Reading a minibinder interface on a nematode globin

The target is a globin domain-containing protein from Onchocercidae, a family of filarial nematodes, and the sequence shown may be just one domain of it.

Target sequence: MYVESKRHANKSSANICAEEIKRLSQEQRYIIQKTFKYLYNDPQKNGQKIFVLLLGDFPEYKQIWPQFSGIPDSSIITADVVKEHGLVYLAGLKAIIDSMPYEEKLVKTINRITTAHLKWNICKSHIMNMLKEVVVILQSYPHCQGKHVEEAWFTLFDVIGNLVDTFK

Starting minibinder, 68 residues: PSPALEAKLRRARKLMRRGRKRGMPAELIRMFLEVLNAYDDPAKFSALASRLIAELEARGYDKPSDDD

Predicted starting complex, target first:
Amino acid sequence: MYVESKRHANKSSANICAEEIKRLSQEQRYIIQKTFKYLYNDPQKNGQKIFVLLLGDFPEYKQIWPQFSGIPDSSIITADVVKEHGLVYLAGLKAIIDSMPYEEKLVKTINRITTAHLKWNICKSHIMNMLKEVVVILQSYPHCQGKHVEEAWFTLFDVIGNLVDTFK
Amino acid sequence: PSPALEAKLRRARKLMRRGRKRGMPAELIRMFLEVLNAYDDPAKFSALASRLIAELEARGYDKPSDDD
Repeated sequence: MYVESKRHANKSSANICAEEIKRLSQEQRYIIQKTFKYLYNDPQKNGQKIFVLLLGDFPEYKQIWPQFSGIPDSSIITADVVKEHGLVYLAGLKAIIDSMPYEEKLVKTINRITTAHLKWNICKSHIMNMLKEVVVILQSYPHCQGKHVEEAWFTLFDVIGNLVDTFK
Repeated sequence: PSPALEAKLRRARKLMRRGRKRGMPAELIRMFLEVLNAYDDPAKFSALASRLIAELEARGYDKPSDDD
């Protein structure tokens, strides 16, 4: 997930974000915060794995990120730019997750991040396909296994995906 | 990476993509993650990739199915 901040959010978009984030129960927010720590223990390596899996499953997604388009598919695993972008992606996700205890901040942060996706032709299907790879990496950690962990992360990404599609 | 290692990686990714579409066992996904963990050690990387390819082929992911 790219993080490119827009400083402005109008009241209508903030209201839409506020309503959608209610789908994340306090229990789900706690689960996400707790399990995310395992991903963020090594954000460069885990971010790399997420993108290697994503670009393996969806080679056409390479075109979304201009810095990837010149790299042969066989070189994606070792490419420094993939590692660098994986870190940027997880930092953006961290910003959302760190905001979860603070409702107003969560509204502002999720609004900023979903609005930033308007610059790239990214839709909900891209967001949900990324979730599949994030879940694979989460499940490599025993403490992150279980149906309610999967459901919490699904709800988060579904919220983000719905907002991305709404703000198009 | 060397040309031989690159060809091996290309093969592994193709088989992984096919297997993931068919709902491959978590064990094979874990093996792929171990390949990624070893990328700084070319000999270990190559050996793990070869083992993964052999397992993917043993499961038939080198062959098309109706879902392809």

The site is helical. It includes the target's hydrophobic Val52, Leu53, Ile76, Ile77 and Ile137, along with charged residues such as Lys45, Lys49, Asp57, Asp73, Lys83 and Glu133. Every structure and every effect on binding described here is computed by a predictive model, and none is measured. Each mutant is built on and compared with the baseline, the best design up to that point.

Q: The binder's Arg10, in helix 1, rests on target Ser74, while its Leu36, in helix 2, meets target Lys49, Val52 and Ile77. What does R10A/L36I do?

A: It is predicted to be beneficial and becomes the baseline. Ala10 only grazes Ser74, and Ile36 trades Ile77 for target Gln48. Isoleucine's shape may suit this surface better, though either mutation could be responsible.

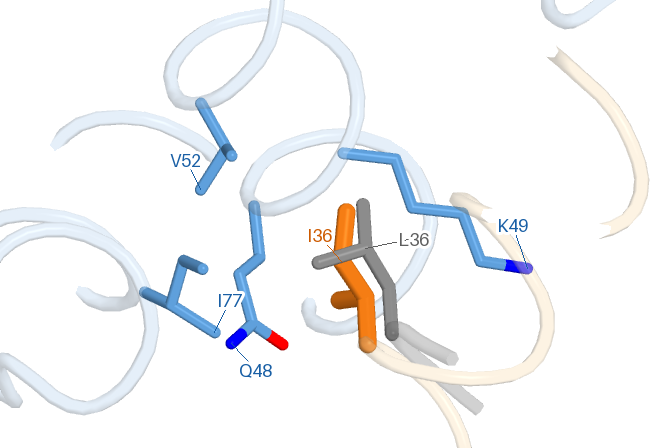
L36I beside target Gln48, Lys49, Val52 and Ile77, with the old side chain gray, the new one orange and target residues blue. Dashes in these pictures mark polar contacts in a single prediction; the description keeps to bonds found in a majority of the models.

Q: In binder helix 2, Leu33 lies against target Lys49 and Ile137, and Asn37 hydrogen bonds to that lysine. How does L33E/N37Y fare?

A: It ranks far lower, and the binder cannot be placed reliably. A charge on a hydrophobic contact, a bulky ring in place of a small amide, or both may be to blame.

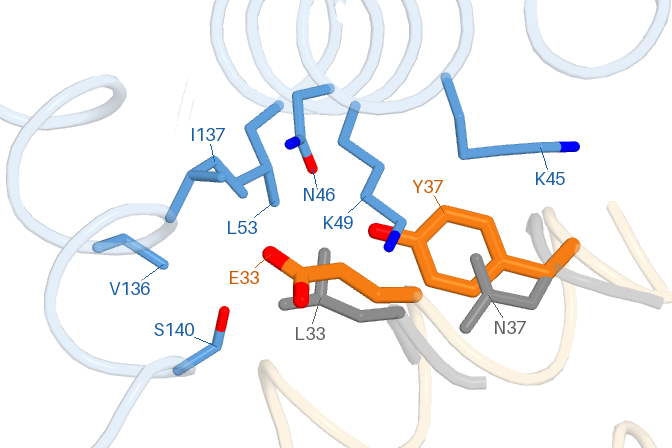
L33E/N37Y laid onto the earlier pose, near target Lys45, Lys49, Leu53 and Ile137.

Q: Binder Arg20, in helix 1, forms salt bridges with target Asp57 and Glu133. Binder Phe45, in helix 3, touches target Ile77 and Thr78. What follows from R20M/F45V?

A: The pair is predicted to be strongly deleterious, and the pose is uncertain. Methionine cannot pair with acids and valine has less reach than phenylalanine, so either could contribute.

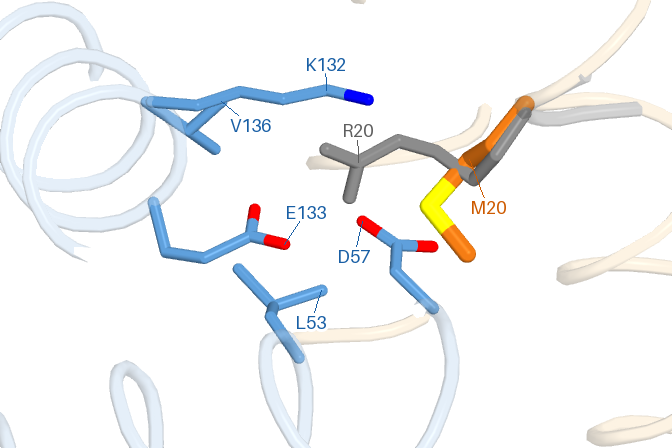
R20M superimposed on the earlier pose, near target Leu53, Asp57 and Glu133.

Q: On binder helix 2, Phe32 covers target Val52, Leu53 and Ile77, and Ile36 contacts target Gln48, Lys49 and Val52. Where does F32M/I36D rank?

A: It ranks far lower, with no dependable placement. Burying aspartate against Val52 is probably costly, although losing the aromatic ring may matter too.

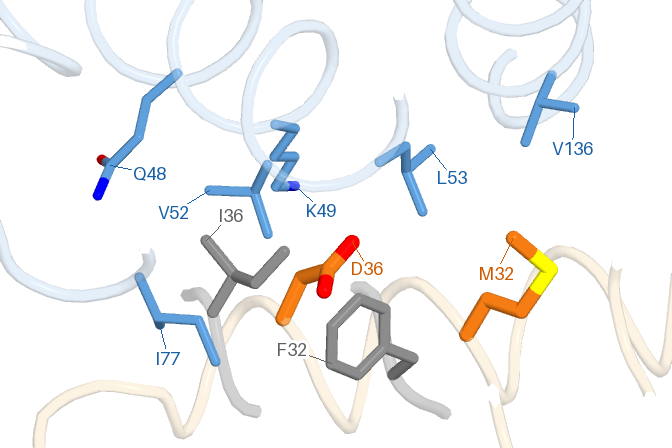
F32M/I36D among target Gln48, Lys49, Val52, Leu53 and Ile77.

Q: Binder Leu33 and Ile36 both touch target Lys49, the first also reaching Ile137 and the second Gln48 and Val52. What about L33E/I36V?

A: A strongly deleterious effect is predicted, and no trustworthy pose emerges. Both mutants containing Glu33 behave this way, which casts suspicion on the charge without isolating it.

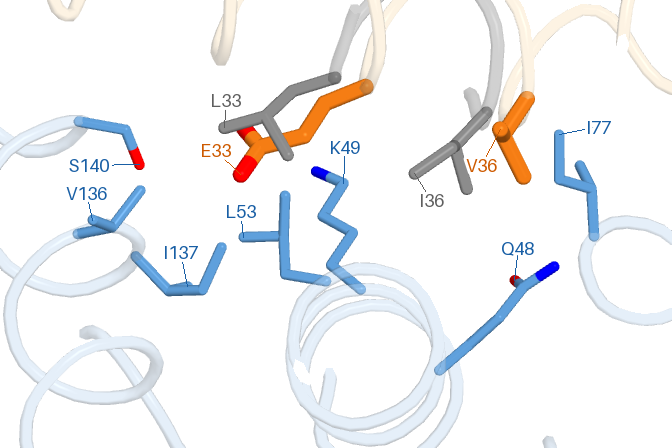
L33E/I36V laid onto the earlier pose, near target Gln48, Lys49, Leu53 and Ile137.

Q: Tyr39, in the loop after binder helix 2, leans on target Thr78 and Lys83. What is the effect of Y39S?

A: This mutant ranks far higher and is the new baseline. Ser39 hydrogen bonds to target Lys45 and Gln48. Lys45 also gains hydrogen bonds to the backbone of binder Ile36 and Asn37, and a salt bridge with binder Asp40. The small side chain seems to let the helix end and loop gather around this lysine.

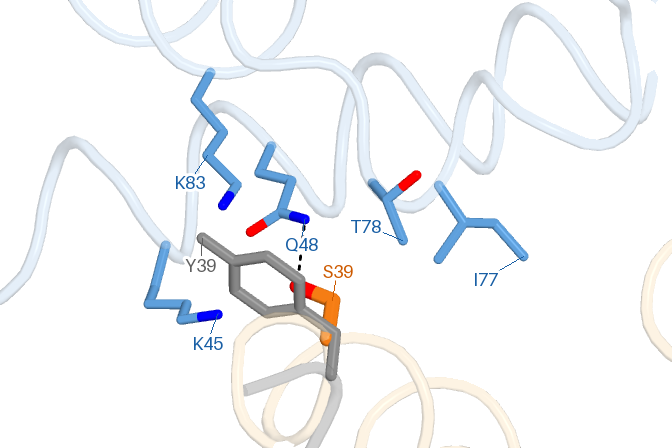
Y39S with target Lys45, Gln48, Thr78 and Lys83.

Q: Binder Leu33 still sits against target Lys49 and Ile137. How does L33V compare?

A: It is predicted to be strongly deleterious. Val33 keeps both partners, but the binder's backbone bonds from Ile36 and Asn37 to target Lys45 disappear. Valine is shorter and less suited to helices, so it may alter how helix 2 sits.

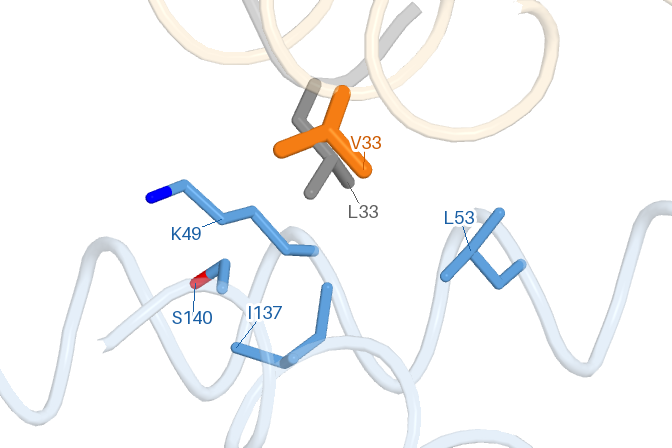
L33V beside target Lys49, Leu53, Ile137 and Ser140.

Q: Glu6, in binder helix 1, hydrogen bonds to target Ser74, and binder Phe45 rests on target Ile77 and Thr78. What does E6K/F45L bring?

A: It ranks higher, and both mutations are carried forward. Lys6 lies against Ser74, while Leu45 only brushes Ile77 and Thr78. Binder Pro1, Ala10 and Ser39 gain contact with target Thr78, Ser74 and Ile77, respectively. Binder Arg13 loses its packing against target Asp73, and Ile36 its backbone bond to target Lys45. The binder may settle more comfortably, but neither mutation can be credited alone.

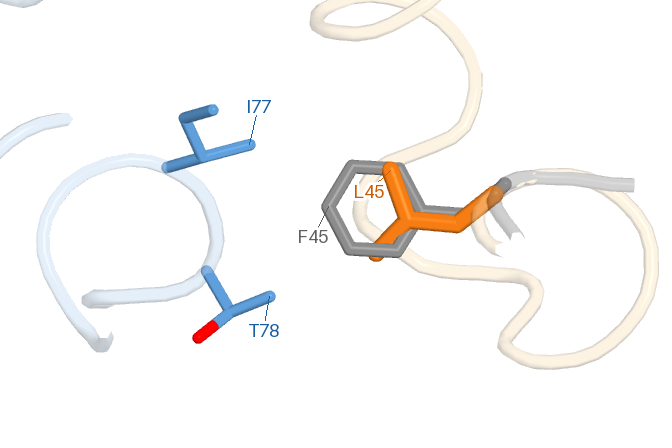
F45L next to target Ile77 and Thr78.

Q: Leu9, in binder helix 1, lightly skims target Ser74, Ile77 and Thr78. What happens with L9I?

A: The mutation is predicted to be neutral and is not kept. Ile9 makes firmer contact with Ser74 and Ile77, but binder Ala10 loses Ser74, so the changes may cancel.

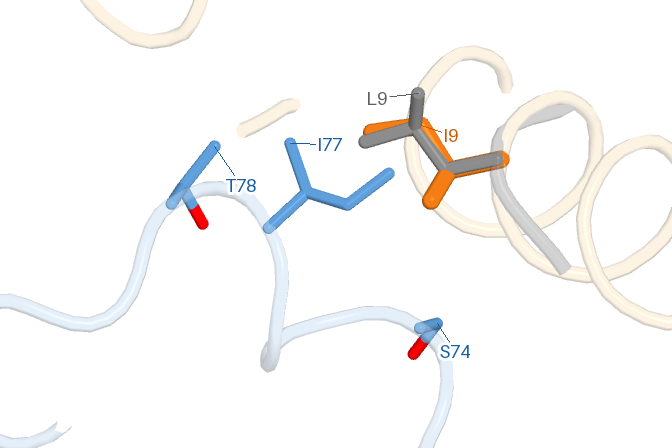
L9I with target Ser74, Ile77 and Thr78.

Q: Arg13, in binder helix 1, bonds to the backbone and side chain of target Asp73 and lies across Ile76 and Ile77. Binder Ser39 hydrogen bonds to target Gln48 and touches Ile77. How does R13A/S39E rank?

A: It ranks far lower. Ala13 has no lasting contact, and Glu39 pairs with target Lys83. Target Lys45 regains its bond to binder Ile36 but loses Asn37 and Asp40, and binder Pro1 leaves target Thr78. The gains apparently cannot offset the missing arginine, the altered loop, or both.

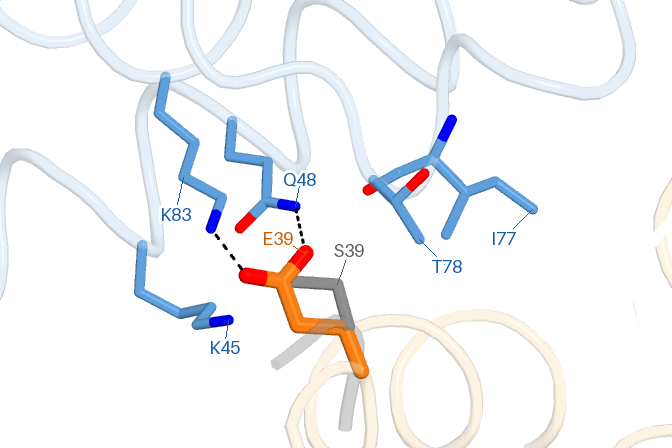
S39E with target Lys45, Gln48, Ile77 and Lys83.

Q: Binder Ile36 nestles among target Gln48, Lys49 and Val52. What is predicted for I36E?

A: The effect is predicted to be strongly deleterious, with no reliable pose. Despite the nearby lysine, this spot probably offers mostly hydrocarbon, a poor setting for a carboxylate.

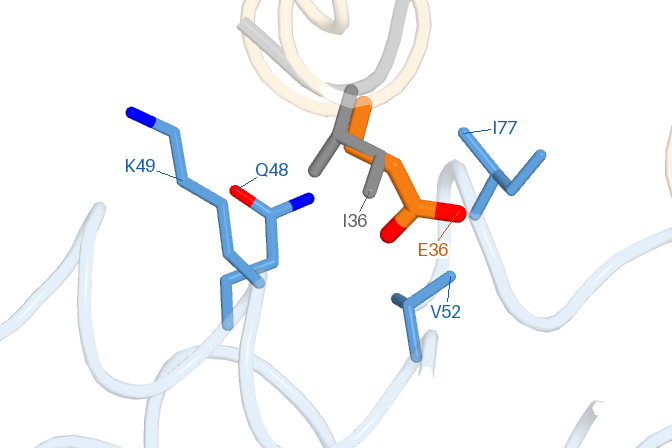
I36E overlaid on the earlier pose, near target Gln48, Lys49 and Val52.

Q: With binder Ile36 against the same target residues, what does I36Y do?

A: It also ranks far lower and leaves the binder's placement unresolved. The tyrosine ring is likely too large for the space.

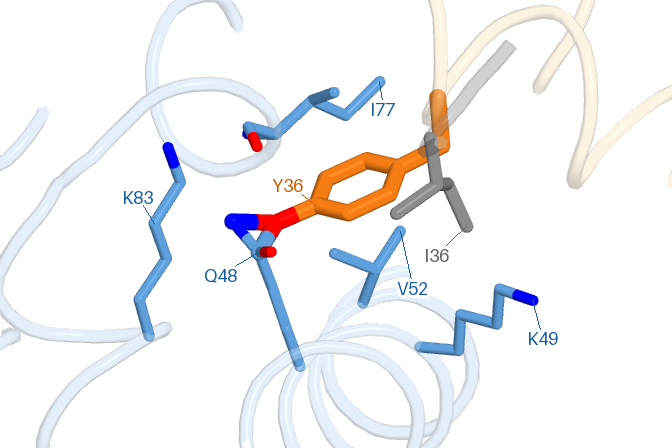
I36Y among target Gln48, Lys49, Val52, Ile77 and Lys83.

Q: Binder Lys6 touches target Ser74, and binder Asn37 hydrogen bonds to target Lys49 and, through its backbone, Lys45. Where does K6N/N37Q land?

A: It ranks about level, so the baseline stays. Asn6 still touches Ser74, and Gln37 keeps both bonds while lying against the two lysines. Preserving those bonds may be why little changes.

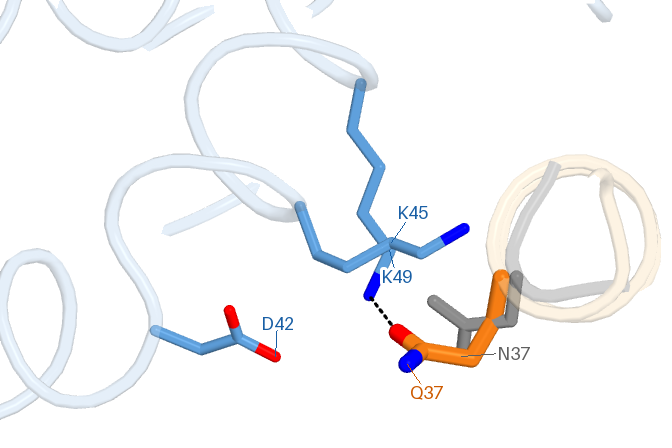
N37Q near target Asp42, Lys45 and Lys49.

Q: Binder Arg20 pairs with target Asp57 and Glu133. Asp40, in the binder's loop, pairs with target Lys45 and Lys83 but sits near the like-charged target Asp80. What comes of R20Q/D40Q?

A: This mutant is predicted to be strongly deleterious and has no convincing pose. Neutral amides cannot form salt bridges, which probably outweighs any relief from repulsion, though each position's share is unknown.

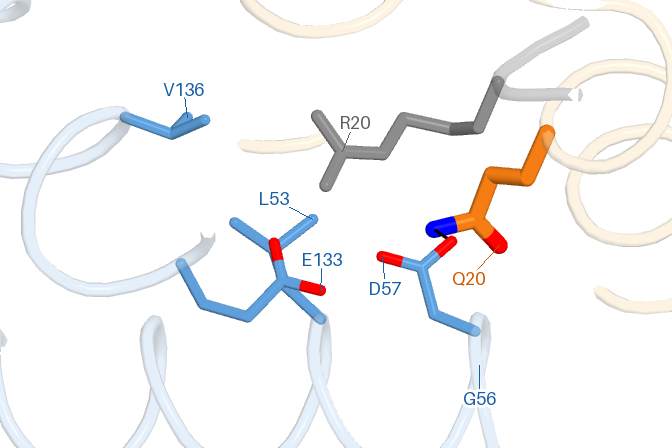
R20Q near target Leu53, Asp57 and Glu133.

Q: Pro1, at the binder's N-terminus, contacts target Thr78. How does P1M fare?

A: A neutral effect is predicted, and proline is retained. Met1 touches Thr78, as binder Ser39 now does, suggesting that this chain end tolerates either side chain.

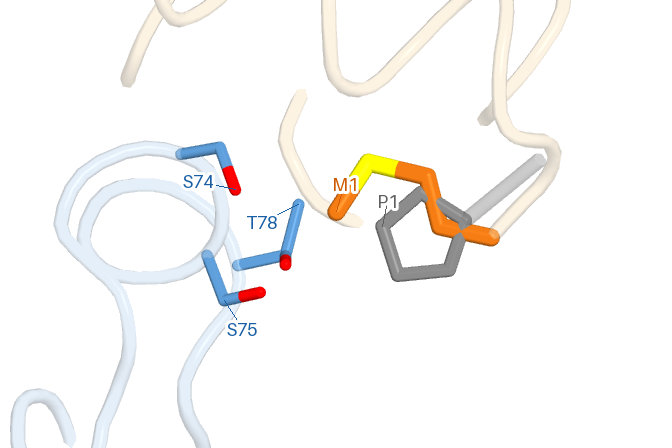
P1M beside target Ser74, Ser75 and Thr78.

Q: Binder Leu33 meets target Lys49 and Ile137. What does L33W do?

A: It ranks lower. Trp33 adds contacts with target Leu53 and Val136 and a hydrogen bond to Ser140, but binder Asn37 and Asp40 lose their links to target Lys45. As with valine, a side chain of a different size may displace the end of helix 2.

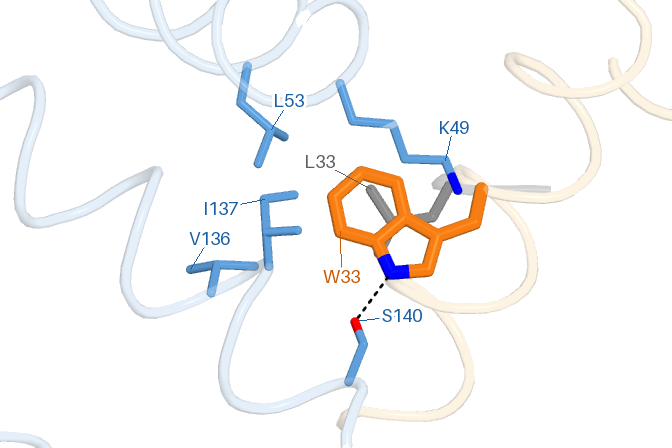
L33W among target Lys49, Leu53, Val136, Ile137 and Ser140.

Q: Binder Arg20 bridges target Asp57 and Glu133, while Ile29, in binder helix 2, just reaches target Val136. What is the result of R20M/I29N?

A: It is predicted to be strongly deleterious. Met20 now lies on target Lys49, Val52, Leu53 and Ile137, and Asn29 grazes target Gln48, Lys49 and Val52. Binder Asn37 loses its bond to Lys49. Such different partners suggest that the binder has shifted, perhaps because nothing at position 20 holds it to the acids.

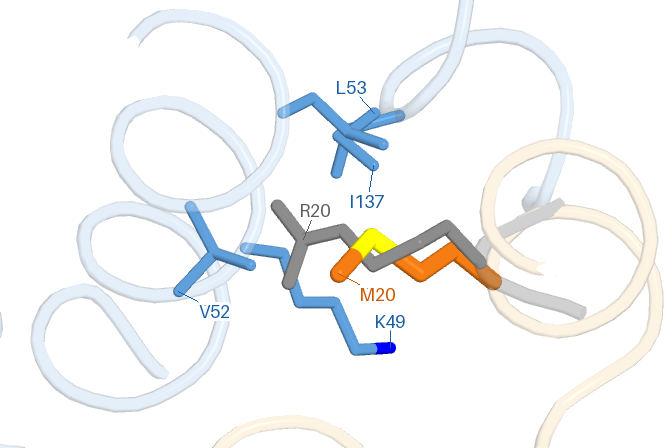
R20M with the old binder laid onto the new pose, near target Lys49, Val52, Leu53 and Ile137.

Q: Arg17, in binder helix 1, rests on target Pro59, and binder Ile36 on target Gln48, Lys49 and Val52. How does R17A/I36M compare?

A: The mutant ranks lower. Ala17 scarcely reaches target Gly56 and Asp57. Met36 keeps isoleucine's partners and adds a backbone bond to target Lys45, but that lysine loses binder Asn37 and Asp40. Target Ile77 gains binder Leu9 and loses Ser39. The disturbed loop may explain the drop, and either mutation could cause it.

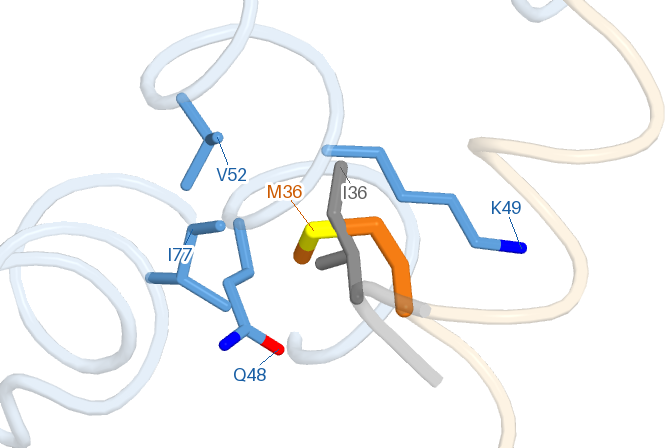
I36M with target Gln48, Lys49, Val52 and Ile77.

The best design overall carries E6K/R10A/L36I/Y39S/F45L. It ranks far higher than the start, and its interface is predicted with confidence.

Final sequence: PSPALKAKLARARKLMRRGRKRGMPAELIRMFLEVINASDDPAKLSALASRLIAELEARGYDKPSDDD

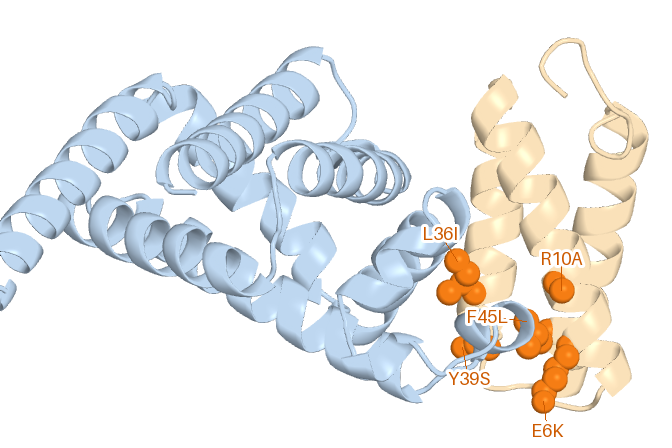
The whole final complex, with the target pale blue, the binder pale orange and the side chains that differ from the start as orange spheres.

For this target, the predictions favor a closely fitted hydrophobic face on binder helix 2: Phe32 over target Val52, Leu53 and Ile77, Leu33 against target Lys49 and Ile137, and Ile36 against target Gln48, Lys49 and Val52. Medium-sized aliphatic side chains do best at 33 and 36.

On binder helix 1, they favor keeping Arg13 at target Asp73 and Arg20 between target Asp57 and Glu133, although each is replaced only alongside another mutation. Around target Lys45, Gln48 and Lys49, they favor an amide at binder position 37, a small polar serine at 39 and probably an acid at 40. Binder positions 1, 6 and 9 tolerate the substitutions tried.

The predictions argue against valine or tryptophan at 33, tyrosine at 36, acids on the hydrophobic face, and removal of the salt bridges. They also caution against adding contacts at the expense of target Lys45, since every mutant seen to lose its bond to the backbone of binder Asn37 ranks lower.